The target was the putative lipoprotein LprB from Mycobacterium bovis.

Target sequence: CSDSGDNKPGATIPSTPANAEGRHGPFFPQCGGVSDQTVTELTRVTGLVNTAKNSVGCQWLAGGGILGPHFSFSWYRGSPIGRERKTEELSRASVEDINIDGHSGFIAIGNEPSLGDSLCEVGIQFSDDFIEWSVSFSQKPFPPPCDIAKELTRQSIANSK

Starting minibinder sequence: DPDENSEFFQRALRQLREEYGPETAAELLRRFRRERREINIAVDEPPEYSHPPKDAFRFRYFVLLRLRAQ

Computed backbone of the complex, before any changes:
Amino acid sequence: CSDSGDNKPGATIPSTPANAEGRHGPFFPQCGGVSDQTVTELTRVTGLVNTAKNSVGCQWLAGGGILGPHFSFSWYRGSPIGRERKTEELSRASVEDINIDGHSGFIAIGNEPSLGDSLCEVGIQFSDDFIEWSVSFSQKPFPPPCDIAKELTRQSIANSK
Amino acid sequence: DPDENSEFFQRALRQLREEYGPETAAELLRRFRRERREINIAVDEPPEYSHPPKDAFRFRYFVLLRLRAQ
């Protein structure tokens, strides 16, 4: 049998230390490199407050308490995008495959009966990492949320290193 | 839950209490935790702890849907 050595070679082929430690994608600047002004311009919501701003994400809220519009960027390092996709499939009106600038991921739509498709989230995978933009409106009129989420995602990809 | 201890989650919960009362807030929080637990079981993966506190955002949307369905 030609198989006498194969029991071990795959298991003993030295995985590089990088494979054992996981594989990270590019670096994303704070907020995915997207300015407060750009978020305001794309969403057409004035008075946004940056309520979180750190190395793993940013969150914007408008006034109006718990029911106001909400926008966020998240950078998940070493987390499987599949867990997020499954969560979205259990909680959103639809989840579909998407490709943005050659990178695979998902696009998810949240529906509210009084508003329609008022939430859109785009998640994009980079090796063992992913990023996610979430765009959620709370009153009409609002620009198309998925167009905004896709554009924010394109900008973050372009800003990544 | 570490994410529920975040300022973002606590702000959302406080706003809910102030706008709709403590009994409504407690009931919606209990329902959210149950739904989150059911999703975590269905996903069959451990929760993520090194990401932004997304539970606050999910809680706000959960509350939005429930309060507007009234």
């Amino acid at each position: 049998c030609s198989d006498s050595g194969d029991n071990k070679p795959g298991a003993t082929i030295p995985s590089t230390p990088a494979n054992a430690e996981g594989r990270h994608g590019p670096f994303f600047p704070q907020c995915g490199g997207v300015s407060d002004q750009t978020v305001t311009e794309l969403t057409r919501v004035t008075g946004l407050v940056n309520t979180a701003k750190n190395s793993v994400g940013c969150q914007w809220l408008a006034g109006g308490g718990i029911l106001g519009p909400h926008f966020s960027f998240s950078w998940y390092r070493g987390s499987p995008i599949g867990r997020e996709r499954k969560t979205e499939e259990l909680s959103r009106a639809s989840v579909e495959d998407i490709n943005i600038d050659g990178h695979s991921g998902f696009i998810a739509i949240g529906n509210e009966p009084s508003l329609g498709d008022s939430l859109c989230e785009v998640g994009i995978q980079f090796s063992d990492d992913f990023i996610e933009w979430s765009v959620s409106f709370s009153q009409k009129p609002f620009p198309p949320p998925c167009d905004i989420a896709k554009e924010l995602t394109r900008q973050s990809i372009a800003n990544s290193k | 839950d570490p994410d529920e201890n975040s300022e973002f989650f606590q702000r959302a919960l406080r706003q809910l209490r102030e706008e709709y009362g403590p009994e409504t807030a407690a009931e919606l929080l209990r329902r959210f935790r149950r739904e989150r637990r059911e999703i975590n079981i269905a996903v069959d993966e451990p929760p993520e702890y090194s990401h932004p506190p997304k539970d606050a955002f999910r809680f706000r949307y959960f509350v939005l849907l429930r309060l507007r369905a009234q």

The structures and binding effects described here, however plausible, were computed rather than measured.

## Step 1: L64→H

The edit L64→H, in the binder's third helix, ranked far worse than the starting sequence. The leucine had rested against target L67 and S138, whereas the histidine variant could not be placed on the target with confidence. This site probably needed a nonpolar side chain. The starting sequence remained the parent sequence.

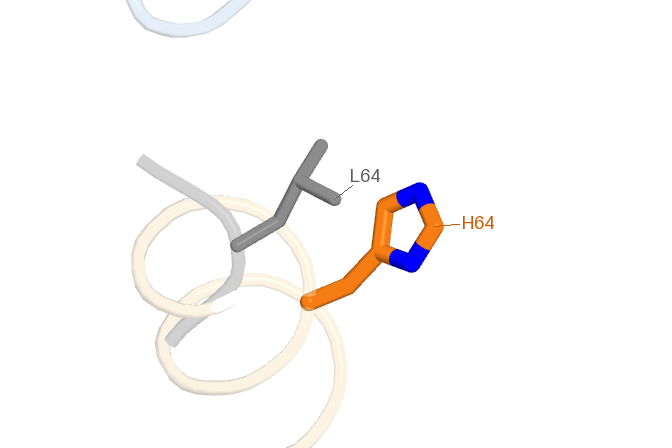
L64→H is shown with the old binder laid onto the new pose, the old side chain gray and the new one orange, and no target residue (blue in other close-ups) near enough to draw. These views use one predicted model apiece and draw its polar contacts as dashes; the text goes by what most predictions agree on, which may be fewer bonds.

## Step 2: L16→W

In the first helix, L16→W had a strongly negative predicted effect. The leucine had only grazed target I66, yet tryptophan left no reliable model of the complex. So faint a contact did not explain the loss, although the bulky ring may have disturbed the binder's own packing. Leucine was retained.

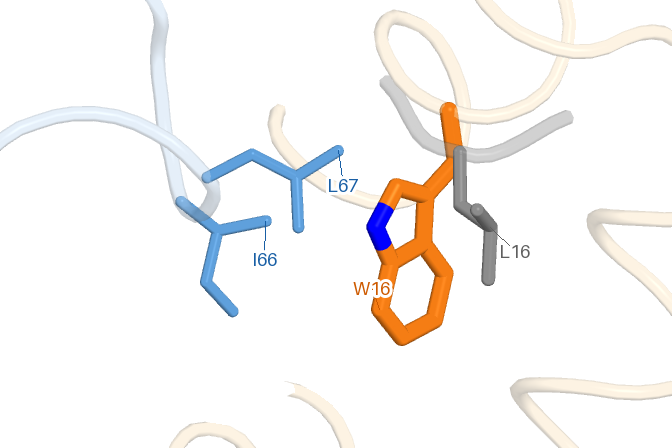
L16→W is shown beside target I66 and L67.

## Step 3: R11→I

With R11→I, also in the first helix, the design ranked far better. Arginine had scarcely reached target T51, but isoleucine packed against it, plausibly because a compact hydrophobic group suited the threonine's methyl. Nearby, binder E7 gained contact with target A52, and binder F8 with target N54 and G57. Some contacts were lost, including a hydrogen bond from binder Q15 to the backbone of target I66. This variant became the parent sequence.

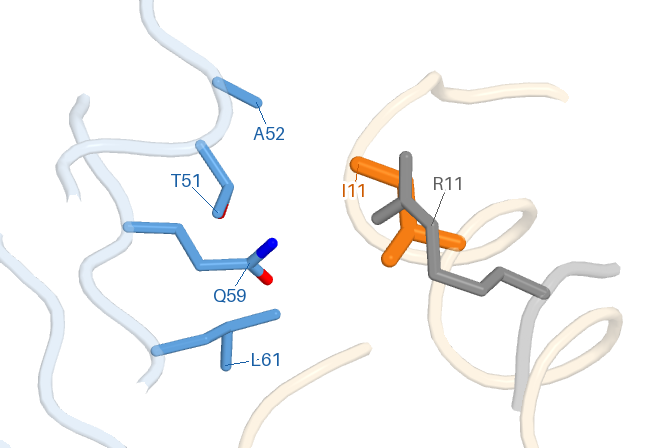
R11→I is shown with target T51, A52, Q59 and L61.

## Step 4: E19→L/E48→T

The pair E19→L/E48→T left the ranking about the same. In the first helix, E19 had lain against target G65 and I66 and hydrogen-bonded to the I66 backbone, while leucine only brushed that loop. In the binder's own loop, threonine settled against target S79 and P80, where E48 had made little contact. A loss and a gain may have cancelled, but the edits were not tested separately. Neither was kept.

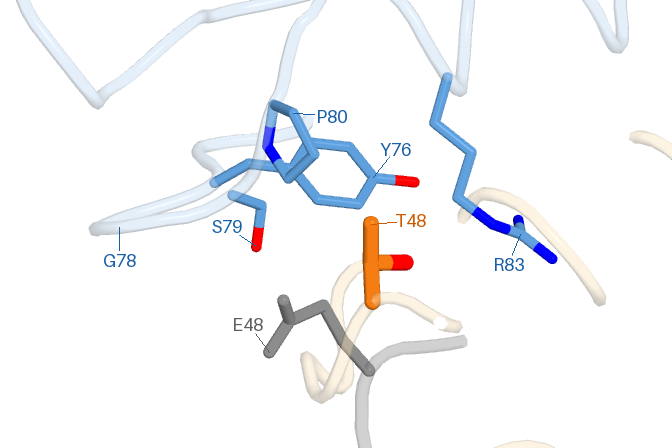
E48→T is shown with target Y76, G78, S79, P80 and R83.

## Step 5: F57→A

The predicted effect of F57→A, in the third helix, was large and negative. The phenylalanine had covered a stretch of target sheet comprising H70, L119, E121 and S134 to S136. Alanine only skimmed the sheet, and the contacts of binder F8 shifted from target A52 and N54 toward L61, I66 and H70. The ring therefore appeared both to fill space and to hold the binder in position. The edit was discarded.

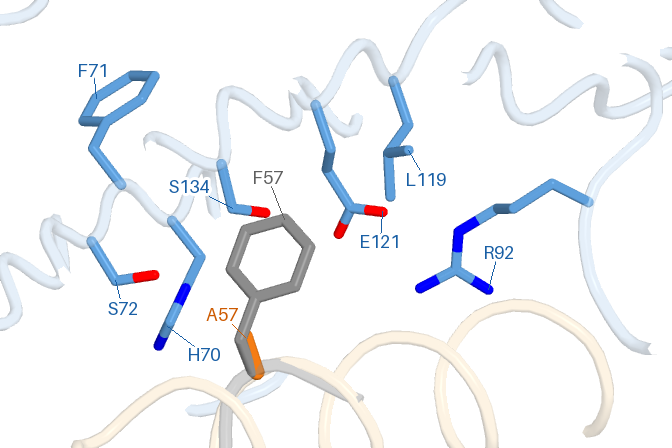
F57→A is shown among target H70, F71, S72, R92, L119, E121 and S134.

## Step 6: D44→G/L64→M

Together, D44→G/L64→M ranked better than the parent sequence. Loop residue D44 had made no lasting contact, but the glycine backbone hydrogen-bonded to target R83, and binder E45 moved its salt bridge from target K86 to R83. In the third helix, L64 had touched target E112 and S138, whereas methionine reached target L67, E112 and L115. A more pliable loop, a longer nonpolar side chain, or both could have been responsible. Both edits were carried forward.

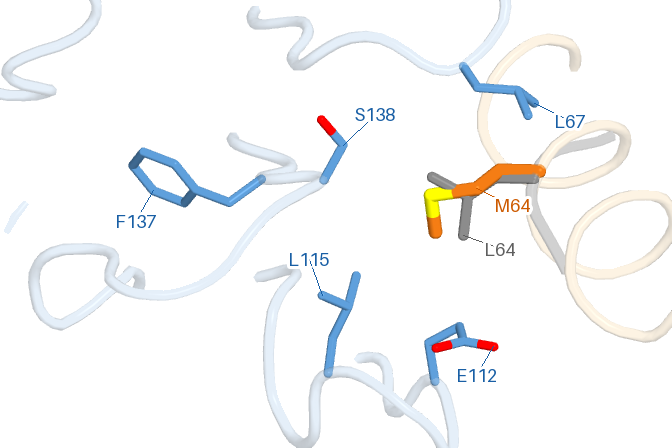
L64→M is shown with target L67, E112, L115, F137 and S138.

## Step 7: P53→V

At the start of the third helix, P53→V had a slightly positive predicted effect. Proline and valine both sat against target V56 and G57, and a few contacts elsewhere disappeared, so the contacts did not explain the gain. Valine may have eased a backbone constraint while keeping a small nonpolar surface. It joined the parent sequence.

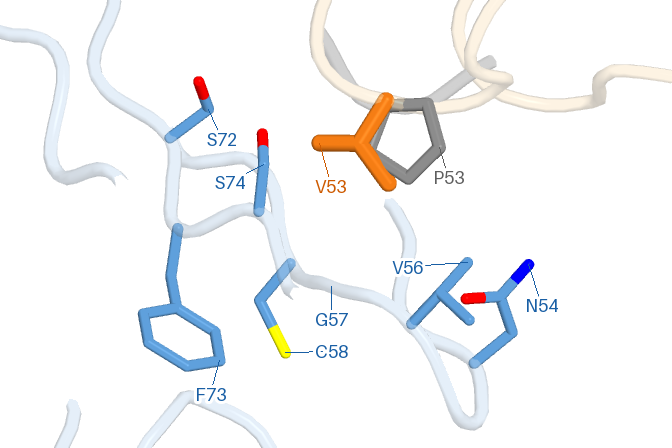
P53→V is shown with nearby target residues, including V56, G57 and S72 to S74.

## Step 8: G44→W/R60→Y

The double edit G44→W/R60→Y ranked level with the parent sequence. In the loop, tryptophan lost glycine's backbone hydrogen bond to target R83 and found no stable partner, but binder N40, V43 and P46 picked up contacts with that arginine. In the third helix, tyrosine lay against target L61, I66 and H70 just as arginine had, suggesting that packing mattered more there than charge. Neither edit was adopted.

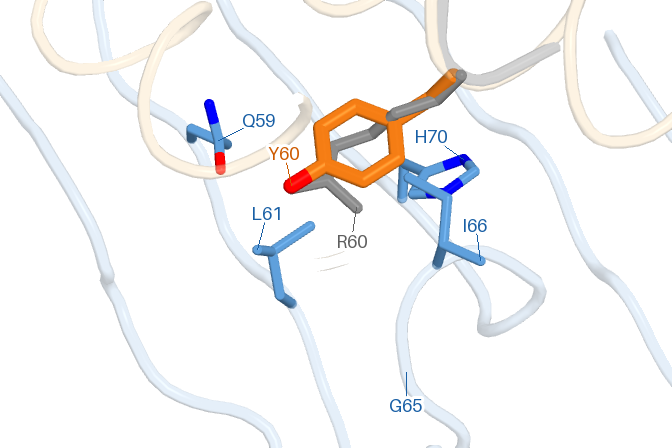
R60→Y is shown with target Q59, L61, G65, I66 and H70.

## Step 9: Q15→N

Little changed in the ranking with Q15→N, in the first helix. Glutamine had touched target G65 and I66, and the shorter amide kept only I66. The extra reach seemed dispensable, but its removal offered no advantage, and Q15 stayed.

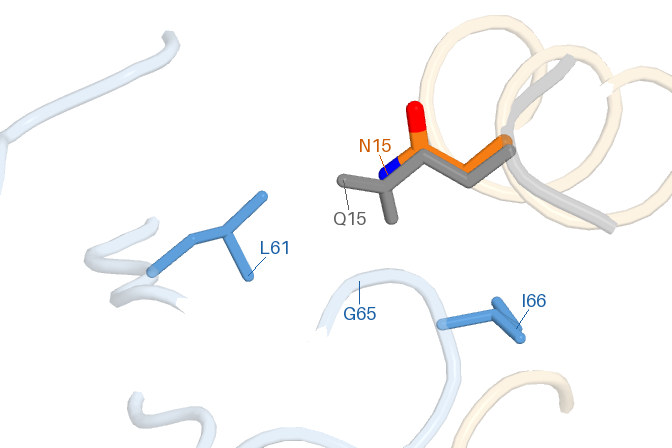
Q15→N is shown beside target L61, G65 and I66.

## Step 10: G44→E

The predicted effect of the loop edit G44→E was neutral. Glutamate replaced the backbone hydrogen bond to target R83 with a salt bridge, while binder E45 lost its own bridge to that residue. One acid had apparently just taken over from its neighbor. The parent sequence kept glycine.

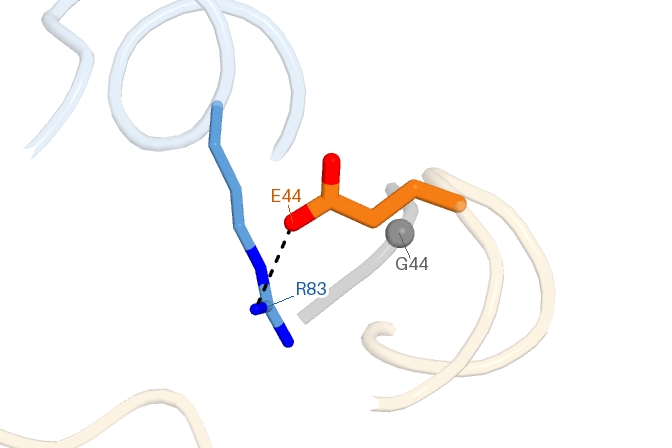
G44→E is shown with target R83.

## Step 11: V43→P/H51→N

The combination V43→P/H51→N ranked worse. At the end of the second helix, valine had leaned on target K86. Proline made no steady contact, and binder G44 lost its hydrogen bond to target R83. In the loop, asparagine preserved the histidine's contacts with target S74, W75 and Y76, and traded packing against target V56 for a hydrogen bond to its backbone. Proline can distort a helix, but this pair alone could not establish the cause. Both edits were dropped.

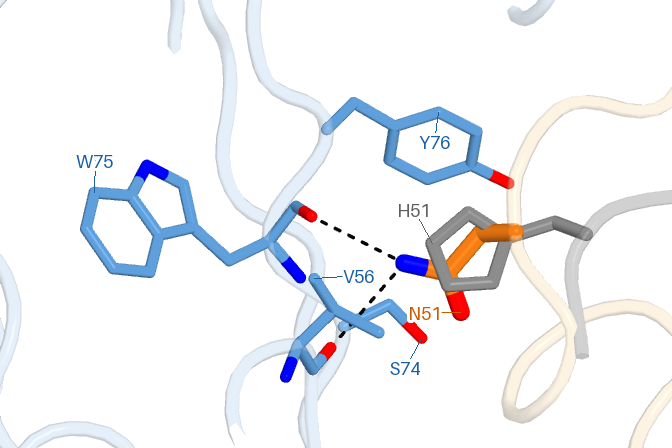
H51→N, as part of the double edit, is shown with target V56, S74, W75 and Y76.

## Step 12: H51→N

On its own, H51→N ranked about the same as the parent sequence. Of the histidine's partners, asparagine retained only target Y76, while binder Y49 gained contact with target R83. This tolerance suggested that the loss in step 11 came from proline, alone or in combination with asparagine. H51 was retained.

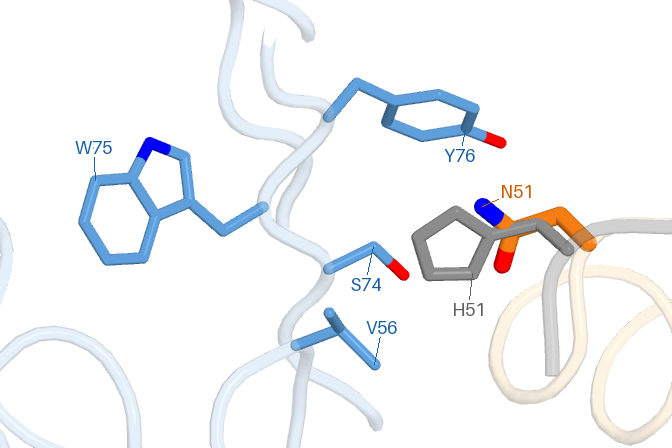
H51→N alone is shown with target V56, S74, W75 and Y76.

## Step 13: V53→N

For V53→N, in the third helix, the predicted effect was negative. Where valine had simply packed against target V56 and G57, asparagine hydrogen-bonded to the backbones of both and of target F73. Meanwhile, binder E7 and F8 lost contacts along target A52 to N54. The new bonds may not have repaid the cost of stripping water from the amide and shifting the first helix. Valine stayed.

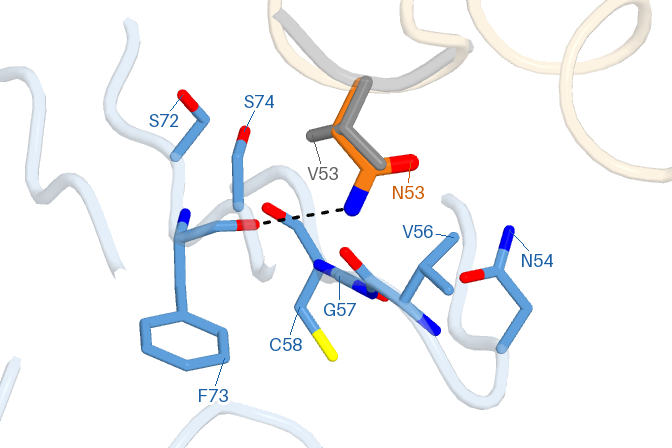
V53→N is shown with nearby target residues, including N54, V56, G57 and F73.

## Step 14: R68→W

Near the end of the third helix, R68→W made no appreciable difference to the ranking. Arginine had formed a salt bridge with target E112 and hydrogen bonds to target S114 and the S138 backbone. Tryptophan hydrogen-bonded to target E112 and S114 and, like arginine, packed against target E112 and L115. A long side chain able to donate a hydrogen bond seemed sufficient, even without charge. The edit was not kept.

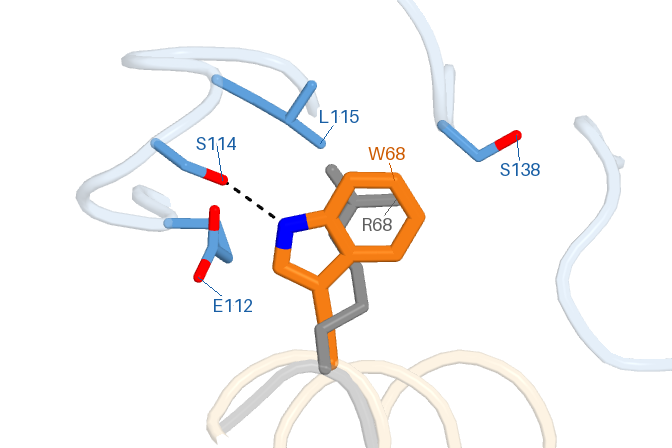
R68→W is shown with target E112, S114, L115 and S138.

## The resulting design

The best design overall came from step 7 and carried R11→I/D44→G/P53→V/L64→M. It ranked far better than the start, and its interface was predicted with confidence.

Final sequence: DPDENSEFFQIALRQLREEYGPETAAELLRRFRRERREINIAVGEPPEYSHPVKDAFRFRYFVMLRLRAQ

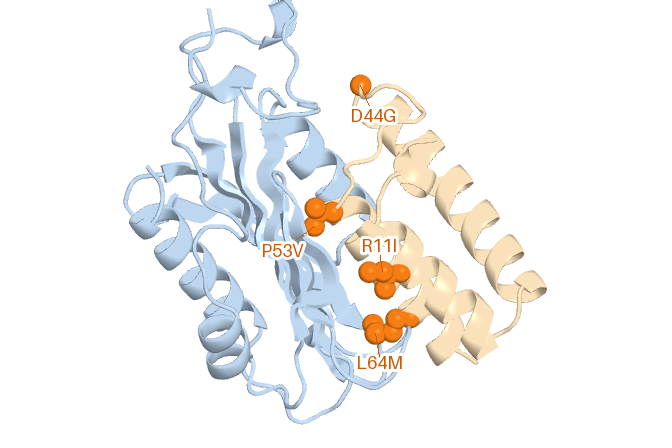
The final complex is shown with the target pale blue, the binder pale orange, and side chains that differ from the start as orange spheres.

Against LprB, the predictions favored nonpolar packing from the binder's first and third helices: isoleucine at 11 against target T51, an aromatic ring at 57 on the sheet, a small nonpolar residue at 53, and methionine or leucine at 64. Glycine at 44 was favored together with M64, though never isolated from it. The model also paired binder K54 and R58 with the acidic patch around target E84 and E88, an arrangement no edit tested. Binder positions 15, 44, 51 and 68 each tolerated an alternative, as did 19, 48 and 60 within paired edits.

The predictions argued against alanine at binder position 57, tryptophan at 16, histidine at 64, asparagine at 53 and probably proline at 43. Preserving well-fitted nonpolar contacts appeared to matter more than adding hydrogen bonds.